# Designing a minibinder for a bacterial isoleucine patch protein

The target is a bacterial carbonic anhydrase or acetyltransferase of the isoleucine patch superfamily.

Target sequence: MSGYVLPFKGMAPKVATDAFIAENAVVIGDVEIGEQGSVWYGCVIRGDVNRIRIGARTNVQDGTVIHVNHDPHGDYRETGGGEPTWIGNDVTIGHMALIHACTIESGGFVGMRATVMDGAVVEGGAMVAAGALVTPNKRVPAGELWGGSPAKKMRDLTAEERANMPYQARHYAHLADAYLTEGL

Starting binder sequence: VEEKRYRALPFYDPPDDTARVVLLPADPDDRSVIEFVLPLSEVDRDDLDEIDSKPMTLSEILEVIFS

Structure prediction before any mutation:
Amino acid sequence: MSGYVLPFKGMAPKVATDAFIAENAVVIGDVEIGEQGSVWYGCVIRGDVNRIRIGARTNVQDGTVIHVNHDPHGDYRETGGGEPTWIGNDVTIGHMALIHACTIESGGFVGMRATVMDGAVVEGGAMVAAGALVTPNKRVPAGELWGGSPAKKMRDLTAEERANMPYQARHYAHLADAYLTEGL
Amino acid sequence: VEEKRYRALPFYDPPDDTARVVLLPADPDDRSVIEFVLPLSEVDRDDLDEIDSKPMTLSEILEVIFS
């Protein structure tokens, strides 16, 4: 049984058949979730005033909130305005993160309890440390670790850290498949 | 005139058996979006991985996907 996957104004979430959606997760409206993706317990993903796109093998860990920003000039479906949330492939979004109207490129990593704000970009192969606040319109470059509130570069990632990020995404994809196999 | 650079986000297949390629301008002041959809039977996933999340011109992106 999938979670609360709910339409809003005639827009129903499009969820790949092999994606795991936890039983108490809430996914509403203009949301797409790619193959082998996962949305864990207590998440809220709300595509009501703009769209949310989540790629393949991306894991959205427990208690994470993903939202968007409206277009003050009209309906985004007609205007193309406002601020959607784009989350690419092989992304890890740690527990209790807040992802708001931003871009997390494929292979990006967002640590638990981090906040990524409107217009910010986490580049593929970049890491946002646990608890960090990435403020509006900031760009976290590939290969860098950013932390703190407000977030700033702490250092370059090591080769081992860069290799571990794709492993984490694959690990969660396998774990999600195990949950689906158990009927969860 | 310098060509705009984009960072592509390829999305594989919500239930429609398609790839969606979203191009976001590399210039942070440019909020435009280019988006196109291809059947998965007509796209090489390695080509989509090649363009994924790096700055390229539209011509470079199309050459990778369609050449």

All structures and binding outcomes here are computer predictions, and none has been measured.

## Trial 1

Glutamate in place of both Asp16 and Arg45 seems, in the model, to hurt binding severely. In the starting binder, Asp16 forms a salt bridge with the target's Lys14, and Arg45 forms one with the target's Glu35. The variant cannot be placed reliably on the target. The first swap only lengthens an acid, whereas the second reverses a charge, making repulsion at position 45 the likelier cause. The starting design remains the best so far, or the incumbent.

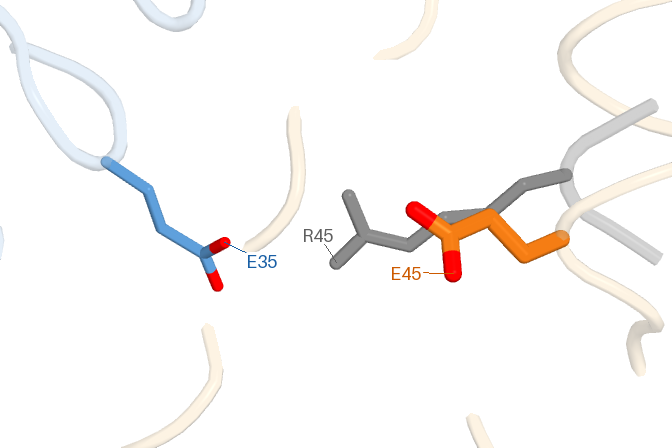
Glutamate in place of Arg45 near the target's Glu35, with the old side chain gray, the new one orange and the target blue. Dashes in these pictures mark polar contacts in a single prediction; the discussion ignores those that don't recur across predictions.

## Trial 2

For this binder, lysine in place of Arg7, isoleucine in place of Leu24 and asparagine in place of Arg31 are predicted to hinder binding greatly. Arg7 lies against the target's Glu105 and Glu123 and pairs with their charges. Leu24 rests on the target's Trp86, and Arg31 pairs with the target's Glu83. No dependable complex emerges. Lysine keeps the charge but lacks arginine's broad hydrogen-bonding tip, isoleucine branches differently, and asparagine is uncharged, so any of the swaps could contribute.

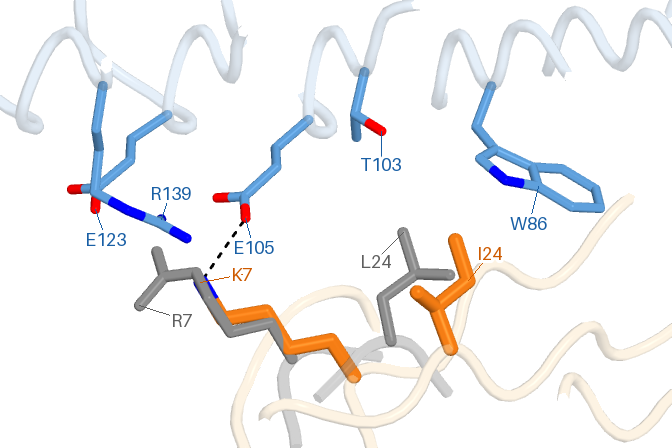
Lysine in place of Arg7 and isoleucine in place of Leu24, with the target's Trp86, Glu105 and Glu123.

## Trial 3

Putting leucine in place of Arg7 and arginine in place of Ser53 should, by prediction, make binding much weaker. Leucine cannot form Arg7's salt bridges. Ser53, a small strand residue, sits against the target's Glu105 and hydrogen-bonds to the backbone of the target's Ser106, where arginine may be too bulky. The variant's position on the target is uncertain, and the incumbent stays.

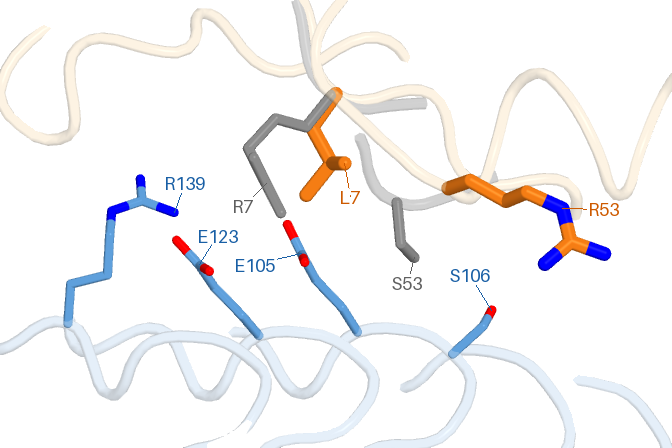
Leucine in place of Arg7 and arginine in place of Ser53, overlaid on the incumbent's pose near the target's Glu105, Ser106 and Glu123.

## Trial 4

Asparagine in place of Arg20 and valine in place of Asp52 amount to a large predicted setback. Arg20 has mixed surroundings, pairing with the target's Glu32 but lying near the target's positive Lys14 and Arg53. Asp52, in a loop, hydrogen-bonds to the target's Ser106, which a valine side chain cannot do. The model finds no convincing way to dock the variant, and the two losses cannot be separated.

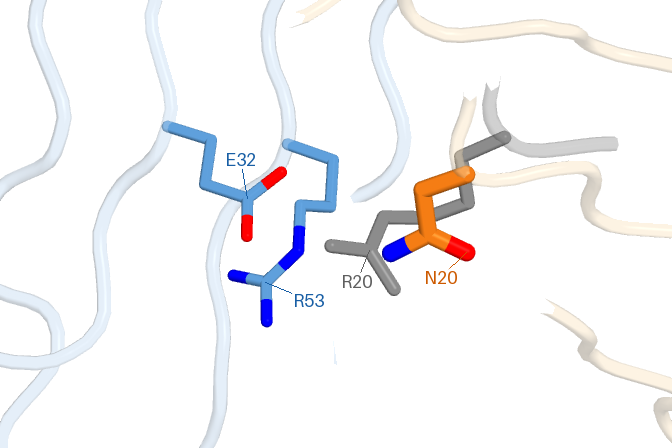
Asparagine in place of Arg20, with the target's Glu32 and Arg53.

## Trial 5

Relative to the incumbent, tyrosine in place of Phe11, leucine in place of Asp13 and glutamate in place of Arg20 make the predicted interaction stronger. Tyr11, on the first strand, keeps phenylalanine's packing against the target's Arg53, Ile54, Gly55, Trp86 and Ile87, and adds a hydrogen bond to the backbone of that Ile87. Leu13 meets the target's Glu32, whereas aspartate had no lasting contact. Glu20 forms salt bridges with the target's Arg51 and Arg53, though it now shares the charge of the target's nearby Glu32. Each swap offers a plausible gain, and all three enter the new incumbent.

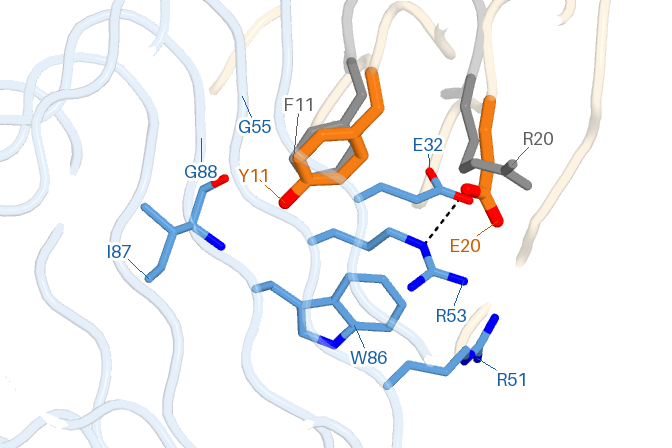
Tyrosine in place of Phe11 and glutamate in place of Arg20, with the target's Glu32, Arg51, Arg53, Trp86 and Ile87.

## Trial 6

Glutamine in place of Pro15 and serine in place of Asp44 seem to help binding in the model. Both lie in loops. Gln15 only brushes the target's Val15, Ala16 and Thr17, and position 44 has no persistent contact before or after. The binder's Pro10 even loses its backbone hydrogen bond to the target's Asn89. The contacts do not explain the gain, but both swaps are carried forward.

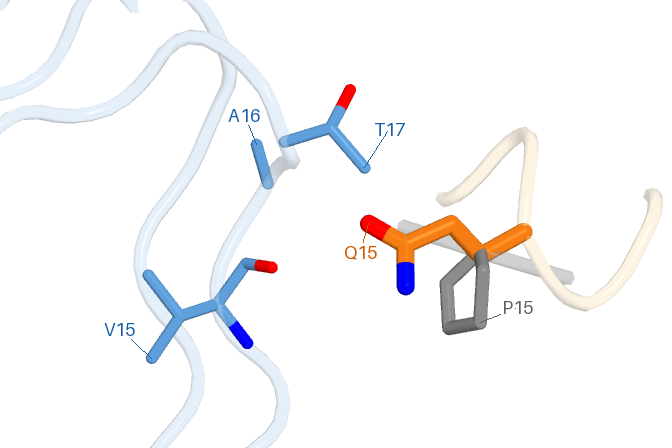
Glutamine in place of Pro15, with the target's Val15, Ala16 and Thr17.

## Trial 7

For this binder, histidine in place of Val22, alanine in place of Leu24 and isoleucine in place of Arg31 are expected to hinder binding badly. Val22 and Leu24, on the second strand, cover the target's Trp86, with Leu24 also reaching the target's Thr103. Arg31 hydrogen-bonds to the target's Asn137 in the incumbent. The variant has no trustworthy docked structure, perhaps because it disturbs the nonpolar cover and removes a polar contact at once.

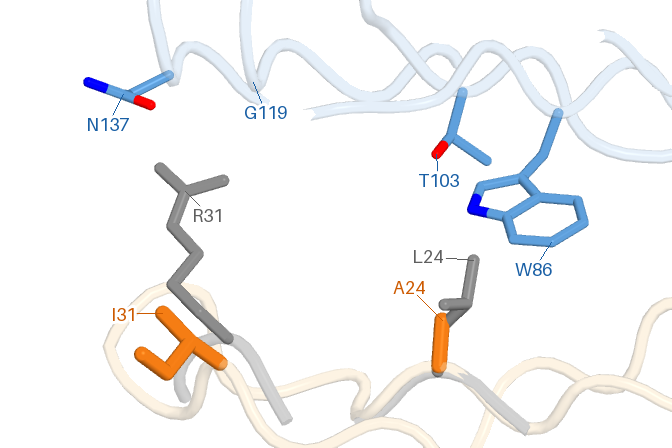
Alanine in place of Leu24 and isoleucine in place of Arg31, overlaid on the incumbent's pose near the target's Trp86, Thr103 and Asn137.

## Trial 8

Putting serine in place of Asp46 and lysine in place of Glu63 should leave predicted binding about the same. Both positions lie on helices, and neither keeps contact with the target before or after, which probably explains why even a charge reversal is tolerated. The swaps are not kept.

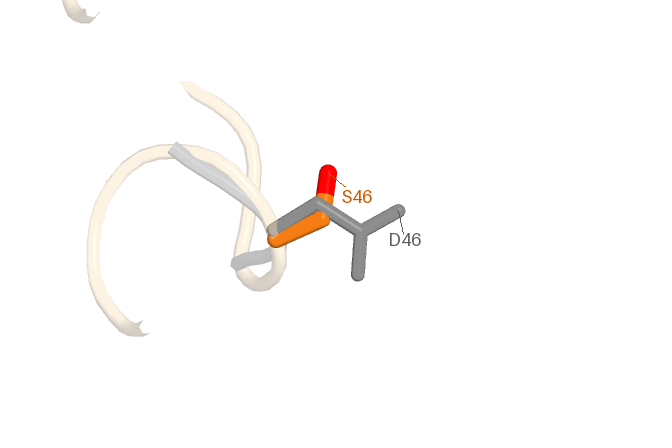
Serine in place of Asp46, with no target residue near enough to show.

## Trial 9

Leucine in place of Tyr11, threonine in place of Ala26 and tyrosine in place of Pro28 add up to a major computed setback. Leucine lacks Tyr11's flat ring and hydroxyl. The other swaps enlarge loop residues beside the target's Arg139, which Ala26 hydrogen-bonds through its backbone and Pro28 grazes. With no reliable complex to inspect, lost packing and a disturbed loop both remain possible causes.

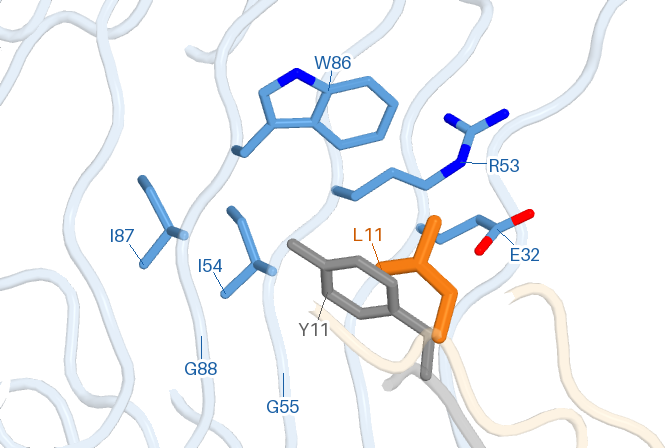
Leucine in place of Tyr11, overlaid on the incumbent's pose near the target's Arg53, Trp86 and Ile87.

## Trial 10

Relative to the incumbent, leucine in place of Tyr11, glutamate in place of Gln15 and aspartate in place of the binder's Glu35 make the modelled interaction far weaker. Gln15 is peripheral, but Glu35 forms a salt bridge with the target's Arg51 that the shorter aspartate may struggle to keep. Again the docking is uncertain. Leu11 is common to this trial and the previous one, which casts suspicion on it without isolating it.

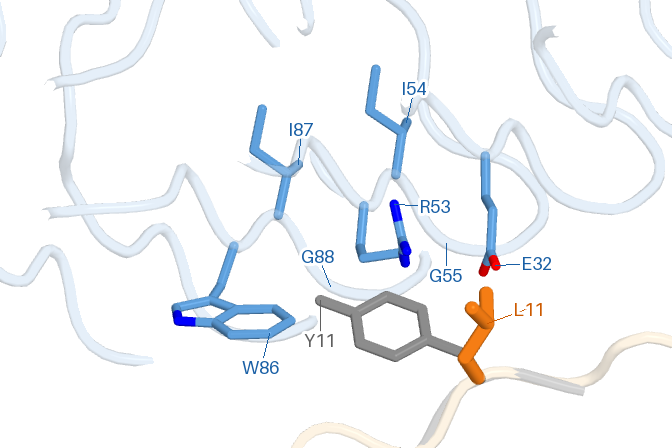
Leucine in place of Tyr11, superimposed on the incumbent's pose beside the target's Ile54, Gly55, Trp86 and Ile87.

## Trial 11

Histidine in place of Pro10, aspartate in place of Leu13 and tryptophan in place of Arg45 seem to hurt predicted binding sharply. His10 hydrogen-bonds to the target's Asn89, which proline only skims. However, Asp13 gives up leucine's contact with the target's Glu32, and Trp45 loses the salt bridge to the target's Glu35. Elsewhere, the binder's Asp16, Leu24 and Asp52 part from the target's Lys14, Thr103 and Asn89, respectively. The new bond apparently cannot offset these losses.

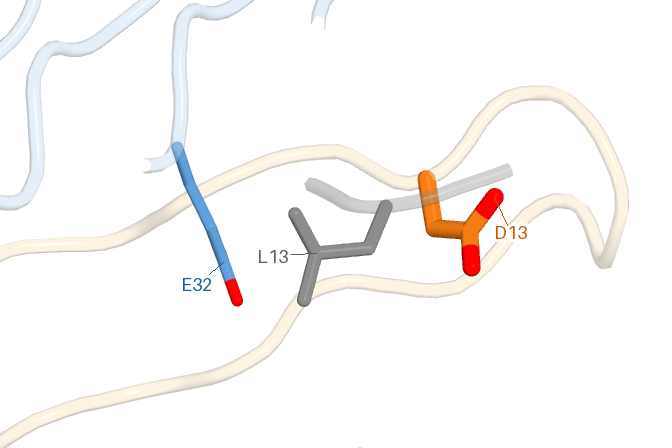
Aspartate in place of Leu13, with the target's Glu32.

## Trial 12

For this binder, threonine in place of Val22 and phenylalanine in place of Leu24 are roughly binding-neutral in the prediction. Both new residues still lie against the target's Trp86, although position 24 leaves the target's Thr103 and Ala26 loses its backbone bond to the target's Arg139. Threonine resembles valine in shape and phenylalanine remains nonpolar, which may preserve enough packing. The incumbent stays.

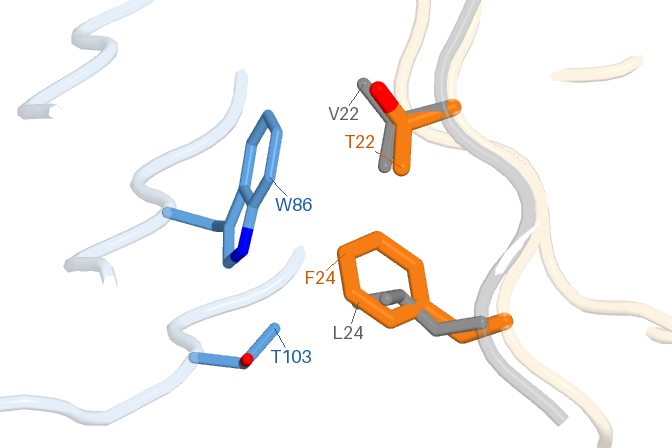
Threonine in place of Val22 and phenylalanine in place of Leu24, with the target's Trp86 and Thr103.

## Trial 13

Putting methionine in place of Val1, threonine in place of Val37 and valine in place of Leu38 should make binding tighter, according to the model. None of these positions holds a contact with the target, before or after. Pro10 regains its backbone bond to the target's Asn89, while Leu13 and Asp16 lose touch with the target's Glu32 and Lys14. Any benefit appears indirect, and the contacts leave it unexplained. This variant becomes the incumbent.

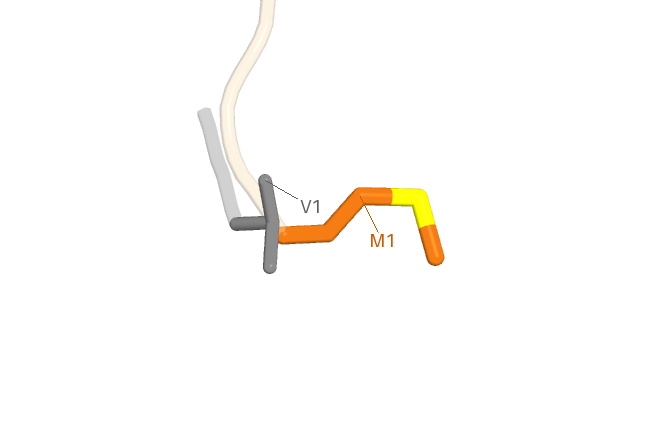
Methionine in place of Val1, with no target residue within drawing range.

## Trial 14

Isoleucine in place of Tyr11 and serine in place of Pro25 together give a predicted setback. Of tyrosine's partners, Ile11 retains only the target's Trp86, and the hydrogen bond to the target's Ile87 disappears. The first strand seems to shift, as Leu9 moves from the target's Trp86 to its Glu105 and Ser106. New backbone bonds, from Ser25 to the target's Arg139 and Tyr12 to the target's Asn89, apparently fail to compensate.

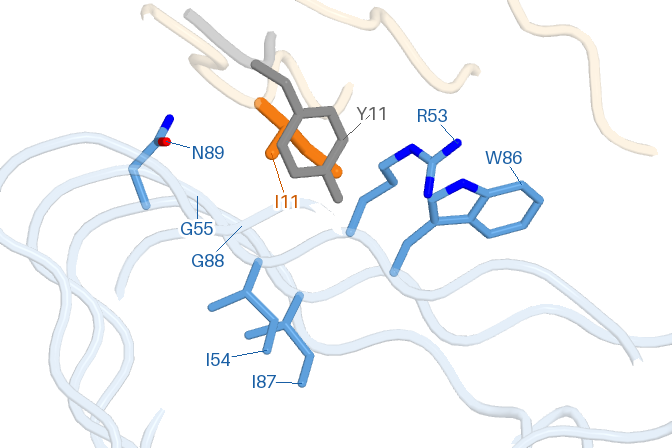
Isoleucine in place of Tyr11, with the target's Arg53, Trp86, Ile87 and Asn89.

## Trial 15

Relative to the incumbent, methionine in place of Tyr11, arginine in place of Leu24 and lysine in place of Ala26 make the computed interaction much weaker. Met11 reaches the target's Arg53, Trp86 and Ile87, but misses its Ile54 and Gly55 and loses the hydrogen bond. Arg24 bonds to the target's Thr103 but leaves its Trp86, as does Leu9. Lys26 loses the backbone bond to the target's Arg139. Poorer packing around the tryptophan is a plausible cause.

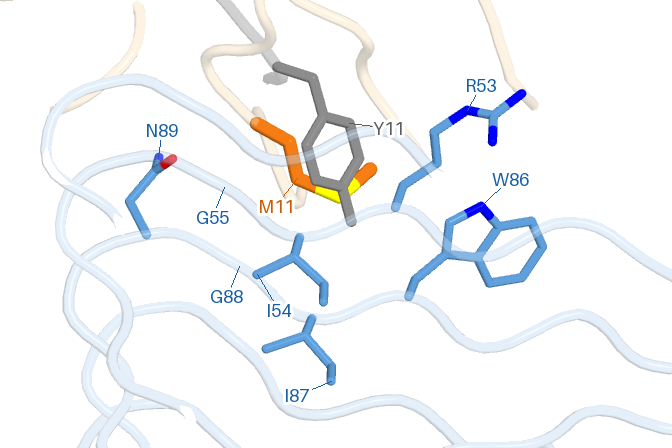
Methionine in place of Tyr11, with the target's Arg53, Ile54, Gly55, Trp86 and Ile87.

## Trial 16

Glycine in place of Arg7, phenylalanine in place of Leu24 and threonine in place of Ser53 seem to hurt modelled binding greatly. Gly7 loses the salt bridges to the target's Glu105 and Glu123. Thr53 keeps none of serine's packing or hydrogen bonding around the target's Ser106. Phe24 leaves the target's Trp86 and lies on its Thr103 and Glu105. Since Phe24 is tolerated in trial 12, the other two swaps are the stronger suspects.

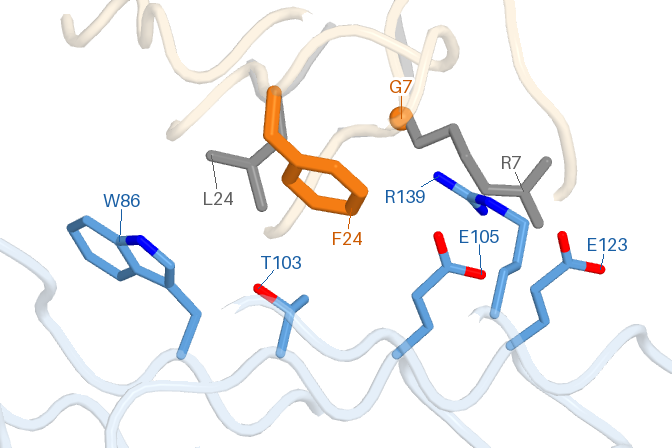
Glycine in place of Arg7 and phenylalanine in place of Leu24, with the target's Trp86, Thr103, Glu105 and Glu123.

## What the target wants

The best design comes from trial 13 and also carries the swaps of trials 5 and 6. It is predicted to bind far better than the starting design, with a confidently modelled interface.

Final binder sequence: MEEKRYRALPYYLPQDDTAEVVLLPADPDDRSVIEFTVPLSEVSRDDLDEIDSKPMTLSEILEVIFS

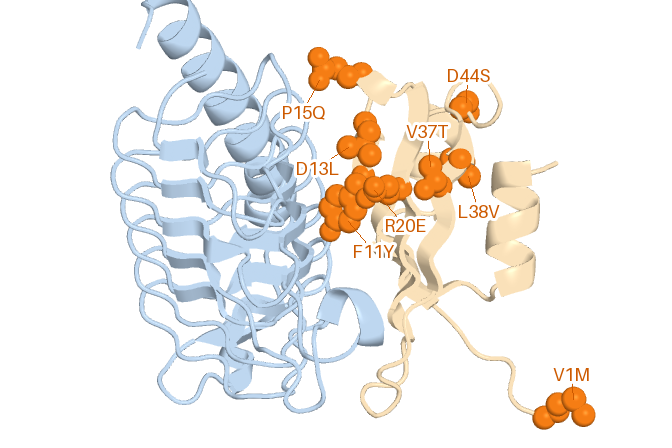
The final complex, with the target pale blue, the binder pale orange and side chains that differ from the start as orange spheres.

Because the swaps come in groups, preferences at single positions are inferences. The predictions favor an aromatic residue at binder position 11, with tyrosine both packing across the target's strands and bonding to the backbone of its Ile87. They also favor covering the target's Trp86 with Leu9, Val22 and Leu24, though threonine at 22 with phenylalanine at 24 is tolerated.

Around this core, the predictions favor complementary charges: Arg7 for the target's Glu105 and Glu123, Arg31 for its Glu83, Arg45 for its Glu35, and the binder's Glu20 and Glu35 for the target's Arg53 and Arg51, respectively. Small polar Asp52 and Ser53 suit the target's Ser106, while the backbones of Pro10 and Ala26 bond to the target's Asn89 and Arg139.

The predictions argue against aliphatic residues at position 11, stripping the cover from the target's Trp86, enlarging Ser53, and replacing Arg7, Arg31 or Arg45. Every variant with one of these changes scores worse than its incumbent, even where new hydrogen bonds form.